# Changes to a minibinder against a Bacteroidales HEPN domain protein

The target was a HEPN domain-containing protein from Bacteroidales.

Target sequence: MKLNDEERQIMVNMEYERACSCLRQAEGNASMDFWDVVANRLYYAVFHAVSALLIKDGYKVGTHKGAILMFGQNYVKTGIFTAEDSKLYSNLQMMREESDYNCVYVTTAKEMQPLFEPVREFISKVGSLIKE

Starting binder: GSEEYYDRKADLEQLKEQGHKRLFLIYFIMSYEQIVDEADLDEEEVEQLGVDVEELEQVIDSELTDEFLEERLDKFDKLIEIAERKQQ

The two are predicted to dock like this:
């Protein structure tokens, strides 16, 4: 799918703002002890941030699996993002899947609270890159 | 998580309000997997509305008339109505 420069900028800005909104939603749900919702919101915060990068650089966006693969190939293997960032993204994807689809899985504050600062830093780094 | 569905609905509505009809359809194609997953959509109802993401992907880069774009937006509005009923 082809985007002109104006369309690309609209989509990049929309995805990045959505990433920031997902993080705020995660913070709000944490204050209410809705930790399974926090897992969903933190995953989508990172997913939307990665989508903004992929759109900015002209890559295809559309699937959960495609996004994490493209992130690894184009931003981790190139040294733009770290192995720790890759691990964060894959852990969030796994935790979201367990929280959404495993009826016996219990998502906890202990698992999720340590992830807020790394996700915040991840999104901030994306923000700096899309402004370049 | 219904929050992701509502977030995507809001973004689609914003694109439509701003008159970005082609970009609305592009965003819908890009978002389809997440909308279906998060809204738990019934595949039979989607098919009966005539929503065809594969067809749309094939033609989206061609020169499209305003009438074609409006027809597709109307079909997607009806899809959103179905998704809303499932979010109750």
């Amino acid at each position: 799918m082809k985007l002109n420069d104006e369309e690309r900028q609209i989509m990049v800005n929309m995805e990045y703002e959505r990433a920031c909104s997902c993080l705020r939603q995660a913070e709000g749900n944490a204050s209410m002890d809705f930790w399974d919702v926090v897992a969903n919101r933190l995953y989508y915060a990172v997913f939307h941030a990665v989508s903004a990068l992929l759109i900015k650089d002209g890559y295809k966006v559309g699937t959960h699996k495609g996004a994490i693969l493209m992130f690894g190939q184009n931003y981790v293997k190139t040294g733009i993002f770290t192995a720790e960032d890759s691990k964060l993204y894959s852990n969030l994807q796994m935790m979201r899947e367990e929280s959404d689809y495993n009826c016996v899985y219990v998502t906890t504050a202990k698992e999720m609270q340590p992830l807020f600062e790394p996700v915040r830093e991840f999104i901030s780094k994306v923000g700096s890159l899309i402004k370049e | 998580g219904s929050e992701e569905y509502y977030d995507r609905k809001a973004d689609l509505e914003q694109l439509k309000e701003q008159g970005h009809k082609r970009l609305f359809l592009i965003y819908f194609i890009m978002s389809y997997e997440q909308i279906v997953d998060e809204a738990d959509l019934d595949e039979e109802e989607v098919e009966q509305l005539g929503v065809d993401v594969e067809e749309l992907e094939q033609v989206i880069d061609s020169e499209l008339t305003d009438e074609f774009l409006e027809e597709r937006l109307d079909k997607f509005d009806k899809l959103i109505e179905i998704a809303e009923r499932k979010q109750q």

Every structure and every shift in binding described here was computed, and none was measured.

## The first two helices

Leu15→Trp + Leu23→Tyr was predicted to destabilize the complex severely. Binder Leu23, in helix 2, had nestled against target Glu7, Ile10 and Met11, but tyrosine lost Met11. In helix 1, tryptophan kept target Met14 and added Ile10, which binder His20 no longer reached. The aromatic rings may have crowded this patch.

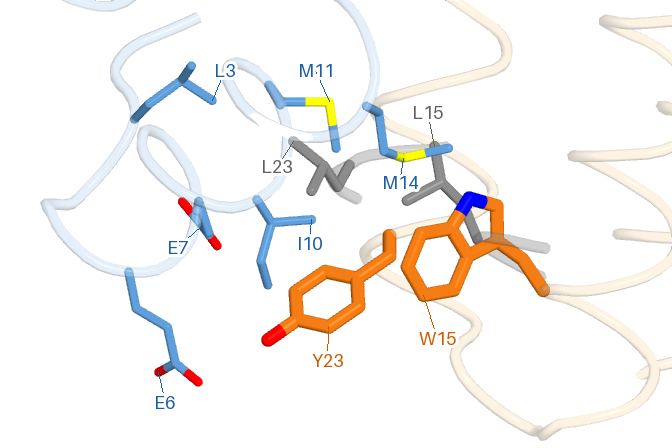
Leu23→Tyr and Leu15→Trp near target Glu7, Ile10, Met11 and Met14, with old side chains gray, new ones orange and target residues blue. Throughout, dashed lines are the polar contacts of just the one model drawn; the text follows the consensus of the predictions, so the two can differ.

Asp7→Lys + Asp11→Glu left predicted binding about unchanged. Binder Asp7 had formed salt bridges with target Arg18 and Arg41, whereas lysine only grazed the surface. Glu11 preserved its predecessor's bridge to Arg18 and binder Glu4 gained one, which may have compensated. The starting design remained the incumbent.

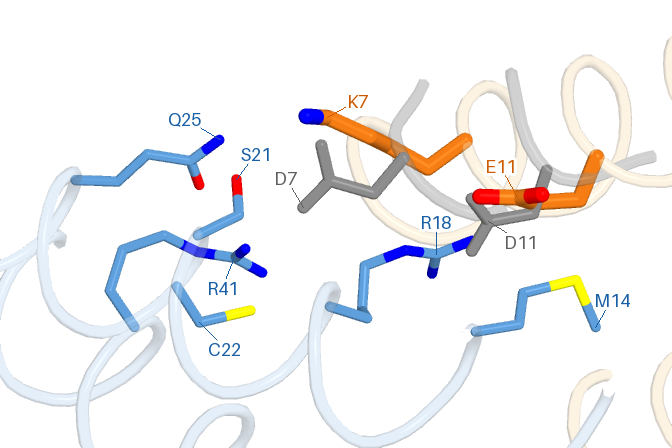
Asp7→Lys and Asp11→Glu beside target Met14, Arg18, Gln25 and Arg41.

The mutant Arg8→Val + Arg22→Gln + Glu38→Leu was far less likely to bind, by the model. Binder Arg8 had been peripheral, but Arg22 and Glu38, on helix 2, had paired with target Glu7 and Arg96 respectively. Neutralizing both was a plausible cause, though no reliable bound structure emerged to inspect.

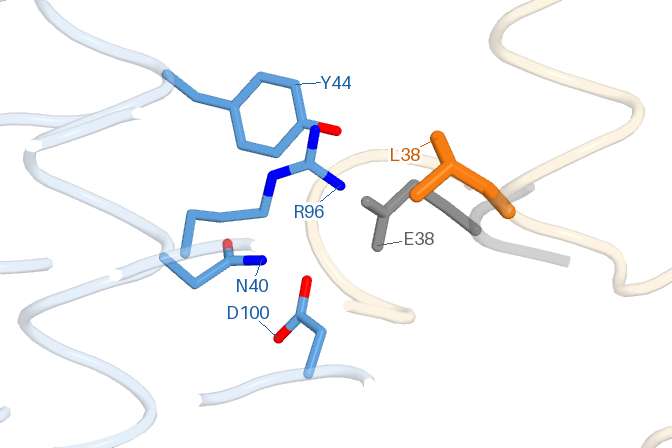
Glu38→Leu with target Tyr44, Arg96 and Asp100.

## Around the target's N-terminus and Arg18

Glu4→Asp + Glu33→Ala + Asp61→Leu was expected to hurt. The shorter acid in helix 1 still met target Tyr44 and His48 but lost its salt bridge to Arg41. Alanine gave up Glu33's hydrogen bond to the target His64 backbone, and leucine gave up loop residue Asp61's hold on target Met1 and Lys2. Their separate costs were unresolved.

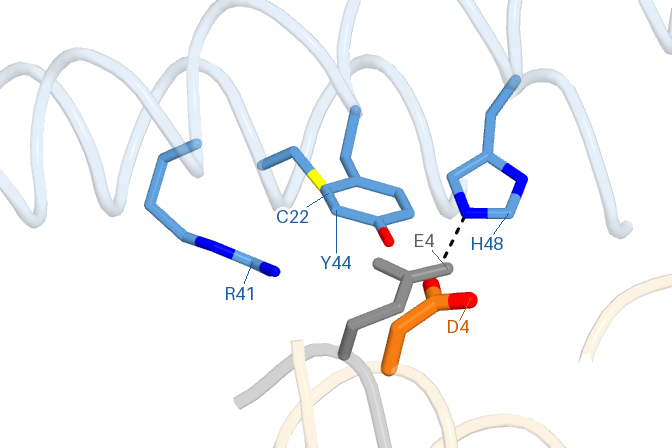
Glu4→Asp near target Arg41, Tyr44 and His48.

Arg22→Glu + Asp37→Gly + Ile60→Ala gave a poorer predicted binder. Binder Arg22 had bonded to the target Lys2 backbone and paired with Glu7, so glutamate put like charges together. Ala60 lost target Met1. Binder Asp37 had made little contact, but glycine may have loosened helix 2.

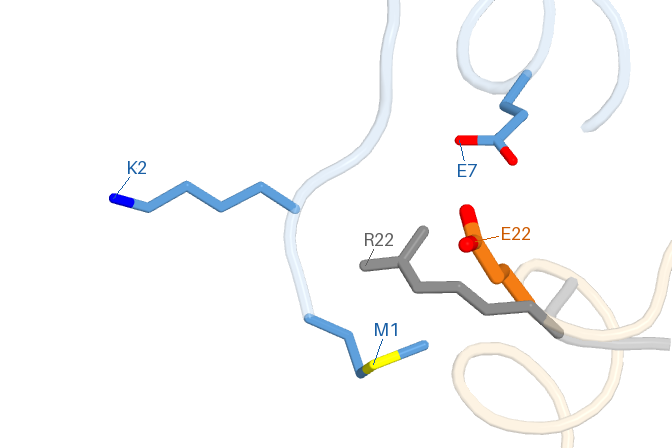
Arg22→Glu facing target Met1, Lys2 and Glu7.

Predicted binding also weakened with Asp7→Gly + Arg22→Gln. Glycine kept a backbone hydrogen bond to target Arg18 but had no side chain for salt bridges, and glutamine merely brushed target Met1 and Glu7. Losing charge pairs on both helices probably contributed.

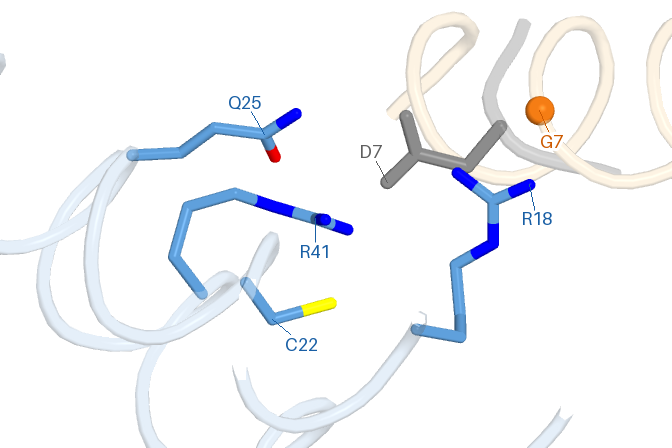
Asp7→Gly beside target Arg18, Gln25 and Arg41.

Glu3→Gln + Leu23→Tyr was predicted to weaken binding sharply. Binder residue 3 traded packing on target Arg41 for a hydrogen bond to Gln25, while Tyr23 touched only target Ile10, losing Glu7 and Met11. Both mutants carrying this tyrosine fared badly, suggesting a poor fit, although it was never tested alone.

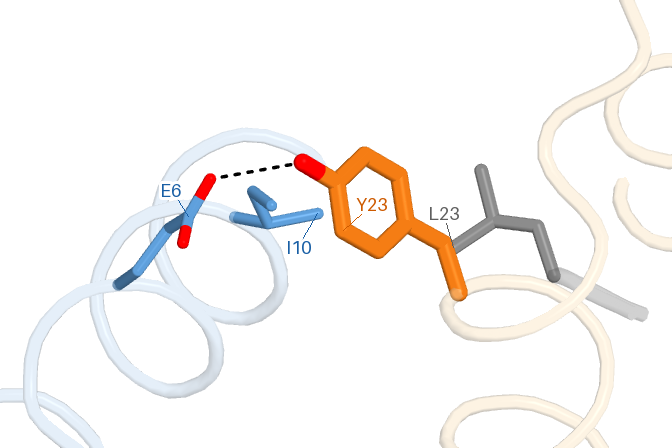
Leu23→Tyr near target Glu6 and Ile10, with the old binder overlaid on the new pose.

With Asp7→Arg + Tyr27→Phe + Glu38→Phe, the model made binding much less likely. It could not place the binder reliably. Arg7 would have faced target Arg18 and Arg41, though lysine had been tolerated there alongside Glu11. Phe38 could not reproduce the salt bridge to target Arg96, while Phe27 removed just a hydroxyl from a ring lying against target Met11 and Met14.

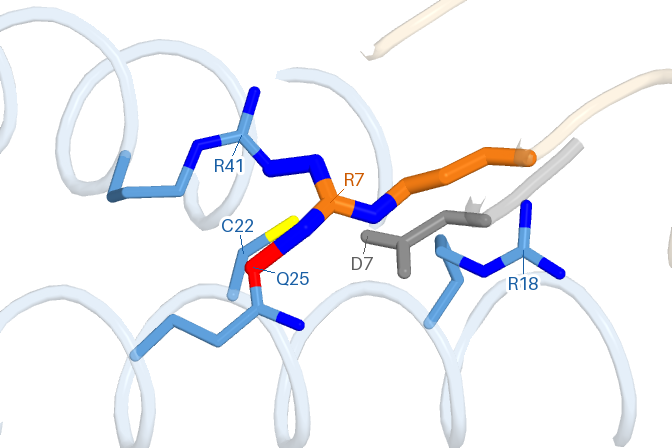
Asp7→Arg with target Arg18, Gln25 and Arg41.

Leu15→Glu + Asp61→Gly was predicted to destabilize the complex. Binder Leu15 had rested on target Met14, a nonpolar surface that the charged replacement scarcely reached. Gly61 lost the loop's contacts with target Met1 and Lys2, so either change could have mattered.

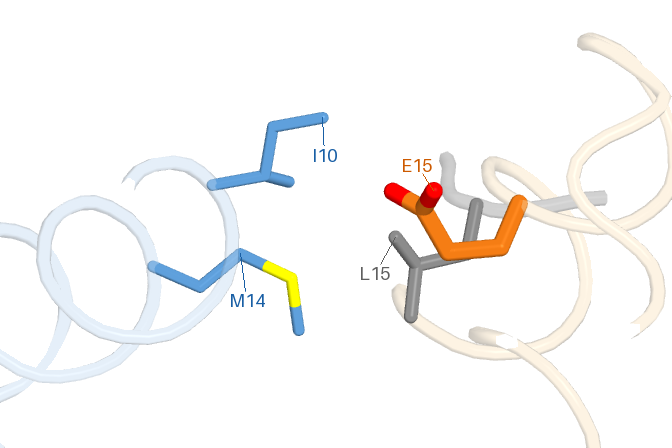
Leu15→Glu near target Ile10 and Met14.

## The flanks near Tyr44 and Arg96

Glu4→Asp + Gln14→Arg was predicted to strengthen binding, and this mutant became the incumbent. Asp4 again held target Tyr44 and His48 without bridging to Arg41, and neither residue at binder position 14 made steady contact. Binder Gly1 gained a backbone hydrogen bond to target Tyr44, and Glu38 bonded to target His64. Those bonds had also appeared in the earlier, poorer Asp4 mutant, so they did not explain the gain by themselves.

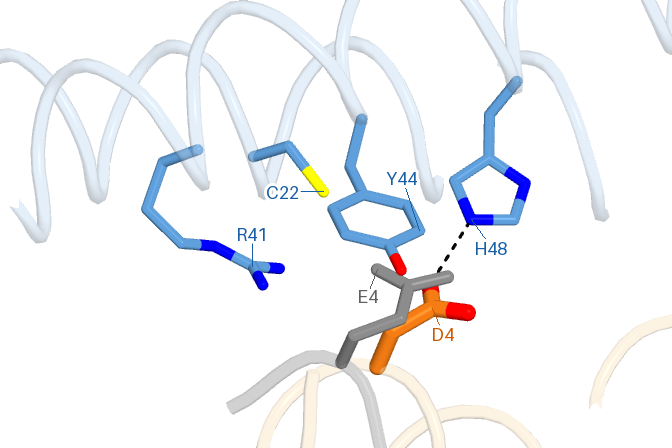
Glu4→Asp among target Cys22, Arg41, Tyr44 and His48.

Against this incumbent, Glu38→Asp + Ile60→Val was expected to hurt. Binder Asp38 retained the salt bridge to target Arg96 and gained a backbone bond to Tyr101, but lost hydrogen bonds to Tyr44 and His64. The smaller Val60 no longer reached target Met1, where binder Leu25 took over from Ile29.

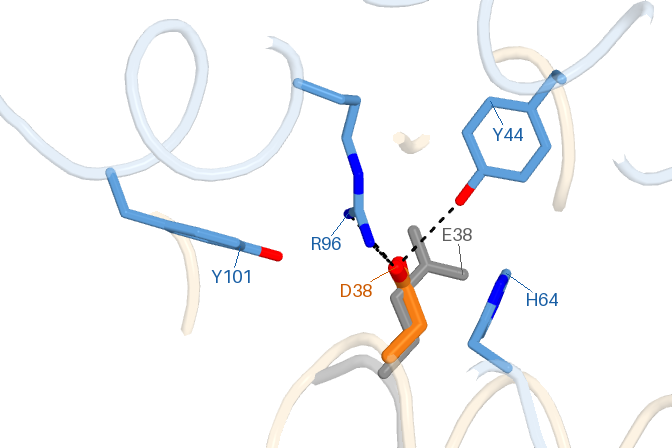
Glu38→Asp with target Tyr44, His64, Arg96 and Tyr101.

Asp11→Leu + Glu38→Ile + Gln87→Ala produced a much poorer predicted binder, and the pose shifted. Leu11 lay against target Met14 and Arg18 but could not pair with the arginine's charge. Ile38 lost target Tyr44, His64 and Arg96, and Ala87, in helix 5, lost Tyr101. Nonpolar groups seemed ill suited to this set of polar partners.

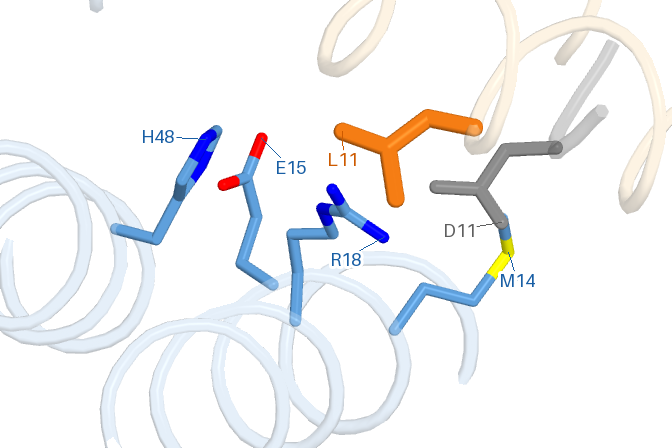
Asp11→Leu near target Met14, Glu15 and Arg18.

## Helix 2 along the methionine patch

A large loss of predicted stability followed Glu3→Asp + Arg22→Trp. In the incumbent, binder Glu3 formed a salt bridge with target Arg41, which the shorter aspartate did not maintain. Tryptophan only skimmed target Glu7, replacing neither Arg22's charge pair nor its bond to the target Lys2 backbone.

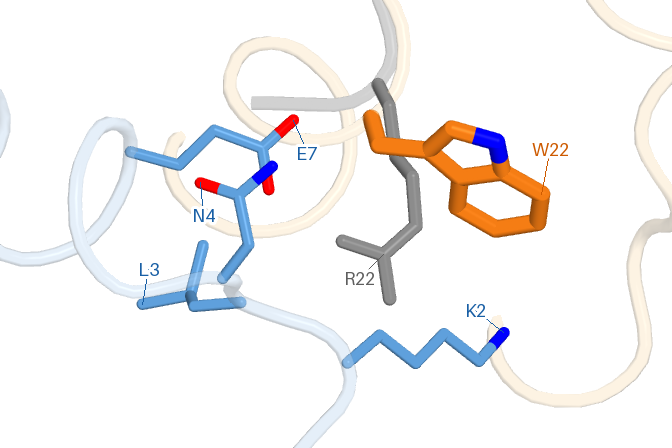
Arg22→Trp beside target Lys2, Leu3 and Glu7.

Leu23→Gln + Ile29→Ala was expected neither to help nor to hurt, and was not carried forward. Gln23 lost target Ile10 but packed against Leu3, Glu7 and Met11 and hydrogen-bonded to the Glu7 backbone. Ala29 let go of target Met1, which binder Arg22 now touched. Position 23 apparently accepted a neutral polar side chain near leucine's size.

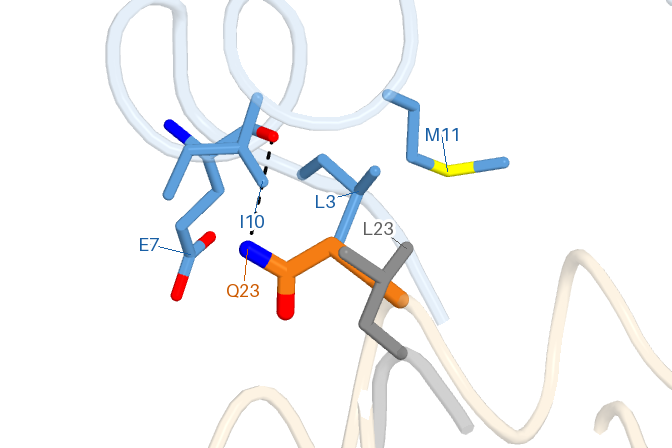
Leu23→Gln among target Leu3, Glu7, Ile10 and Met11.

Leu23→Lys + Glu57→Ile was far less likely to bind, according to the model, which found no dependable arrangement. Binder Glu57, in helix 4, had touched target Met1. Lysine may have been costly to bury against target Ile10 and Met11 despite nearby Glu7, but there were no contacts to confirm this.

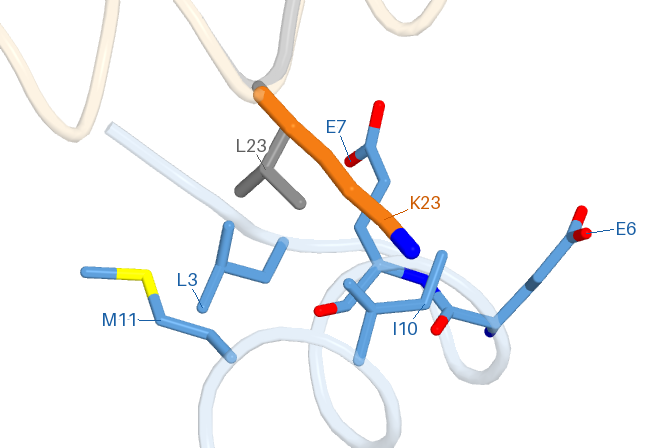
Leu23→Lys near target Glu7, Ile10 and Met11, with the mutant overlaid on the earlier design's pose.

Asp11→Met + Tyr27→Arg was predicted to weaken binding greatly. Binder Arg27 packed against target Met11 and Met14 and gained a salt bridge to Glu15, while the new methionine touched target Arg18 without pairing with its charge. Binder Asp4 exchanged its hydrogen bond to target His48 for bridges to Arg18 and Arg41. New charge pairs evidently did not offset the disruption.

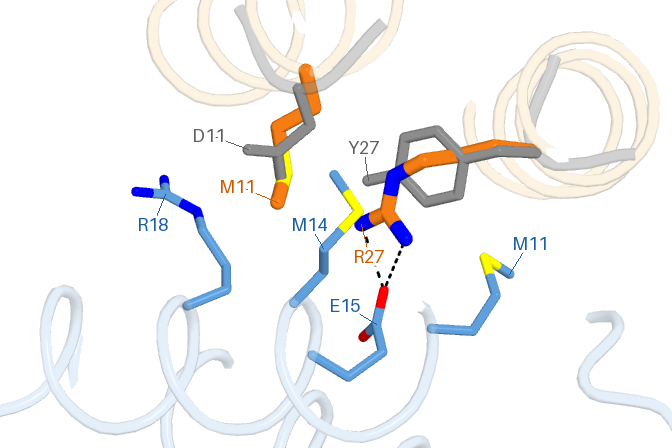
Tyr27→Arg and Asp11→Met with target Met11, Met14, Glu15 and Arg18.

## The binder's loops and helix faces

Glu38→Asp + Gly50→Asn + Ile60→Val was predicted to stabilize the complex and became the incumbent. As before, Asp38 kept target His64 packing and the Arg96 bridge, and Val60 lost target Met1. Binder Gly1 moved its backbone bond from target Tyr44 to Asp100. Since the same mutant without Gly50→Asn had fared worse, that change made the difference in this background. Asn50 had no steady target contact, so any effect was presumably indirect, perhaps through its loop's shape.

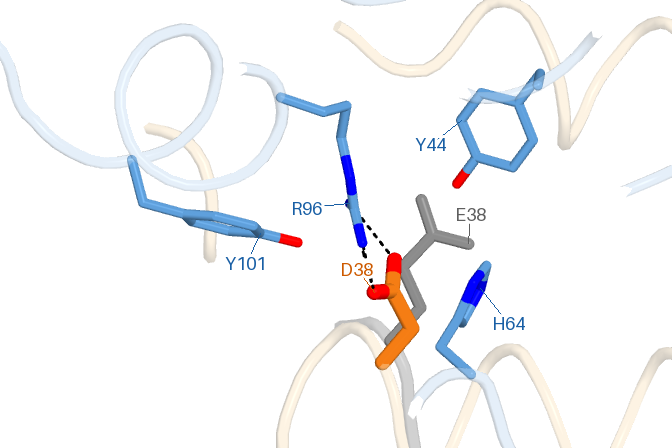
Glu38→Asp beside target Tyr44, His64, Arg96 and Tyr101.

Asp7→Glu + Arg14→Gln was expected to hurt considerably. The longer acid at binder position 7 kept its salt bridge to target Arg41 but lost the one to Arg18. Restoring Gln14 removed a positive charge from beside target Arg18, which would ordinarily seem favorable. These modest contact differences did not explain the size of the drop.

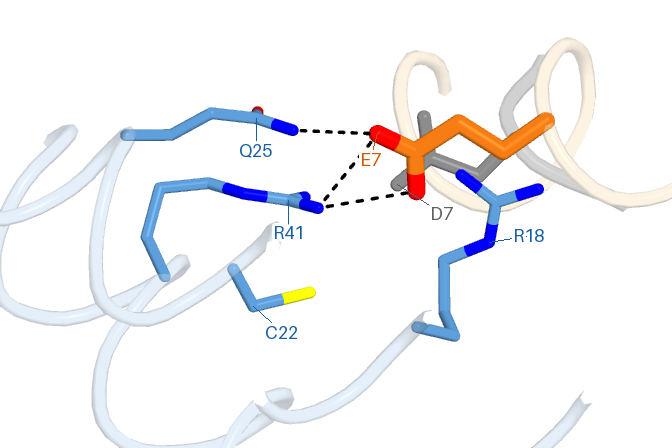
Asp7→Glu near target Arg18, Gln25 and Arg41.

Leu25→Glu + Met30→Trp made a far poorer predicted binder. Glutamate abandoned the packing of binder Leu25 on target Met1. Tryptophan kept target Met11 but exchanged Val61 for Ile55, and its rigid ring may have fitted less well than flexible methionine.

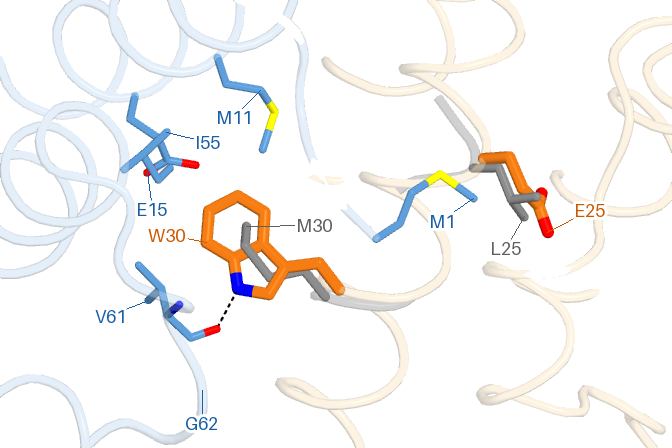
Met30→Trp and Leu25→Glu with target Met1, Met11, Ile55 and Val61.

## What the predictions favored at this target

The best design carried Glu4→Asp + Gln14→Arg + Glu38→Asp + Gly50→Asn + Ile60→Val. It was a far better predicted binder than the start, with a confidently modelled interface.

Final binder: GSEDYYDRKADLERLKEQGHKRLFLIYFIMSYEQIVDDADLDEEEVEQLNVDVEELEQVVDSELTDEFLEERLDKFDKLIEIAERKQQ

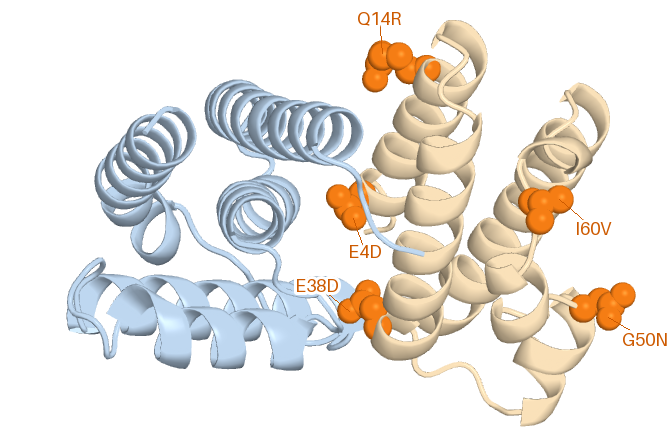
The final complex, with the target pale blue, the binder pale orange and the side chains that differ from the start as orange spheres.

The predictions favored a nonpolar center bordered by complementary charges. Binder Leu15, Leu23, Leu25, Ile26, Tyr27 and Met30 covered target Met1, Leu3, Ile10, Met11, Met14 and Val61. Glutamine was tolerated at position 23, but mutants that added aromatic bulk or charge to this patch fared poorly.

Around it, the model preferred acids at binder positions 7 and 11 facing target Arg18, with Asp7 also reaching Arg41, although Lys7 was tolerated together with Glu11. It also favored Arg22 opposite target Glu7 and the Lys2 backbone, and an acid at position 38 for target Arg96. Binder Asp4 supplied a hydrogen bond to target His48, and Gln87 one to Tyr101. Arg14 and Asn50 arrived with predicted gains that direct contacts did not explain.

The changes to avoid, by these predictions, were replacing Arg22, putting nonpolar residues at binder positions 11 or 38, and placing tyrosine or lysine at position 23. Each came with other changes, so these were recurring patterns or suspicions rather than isolated effects.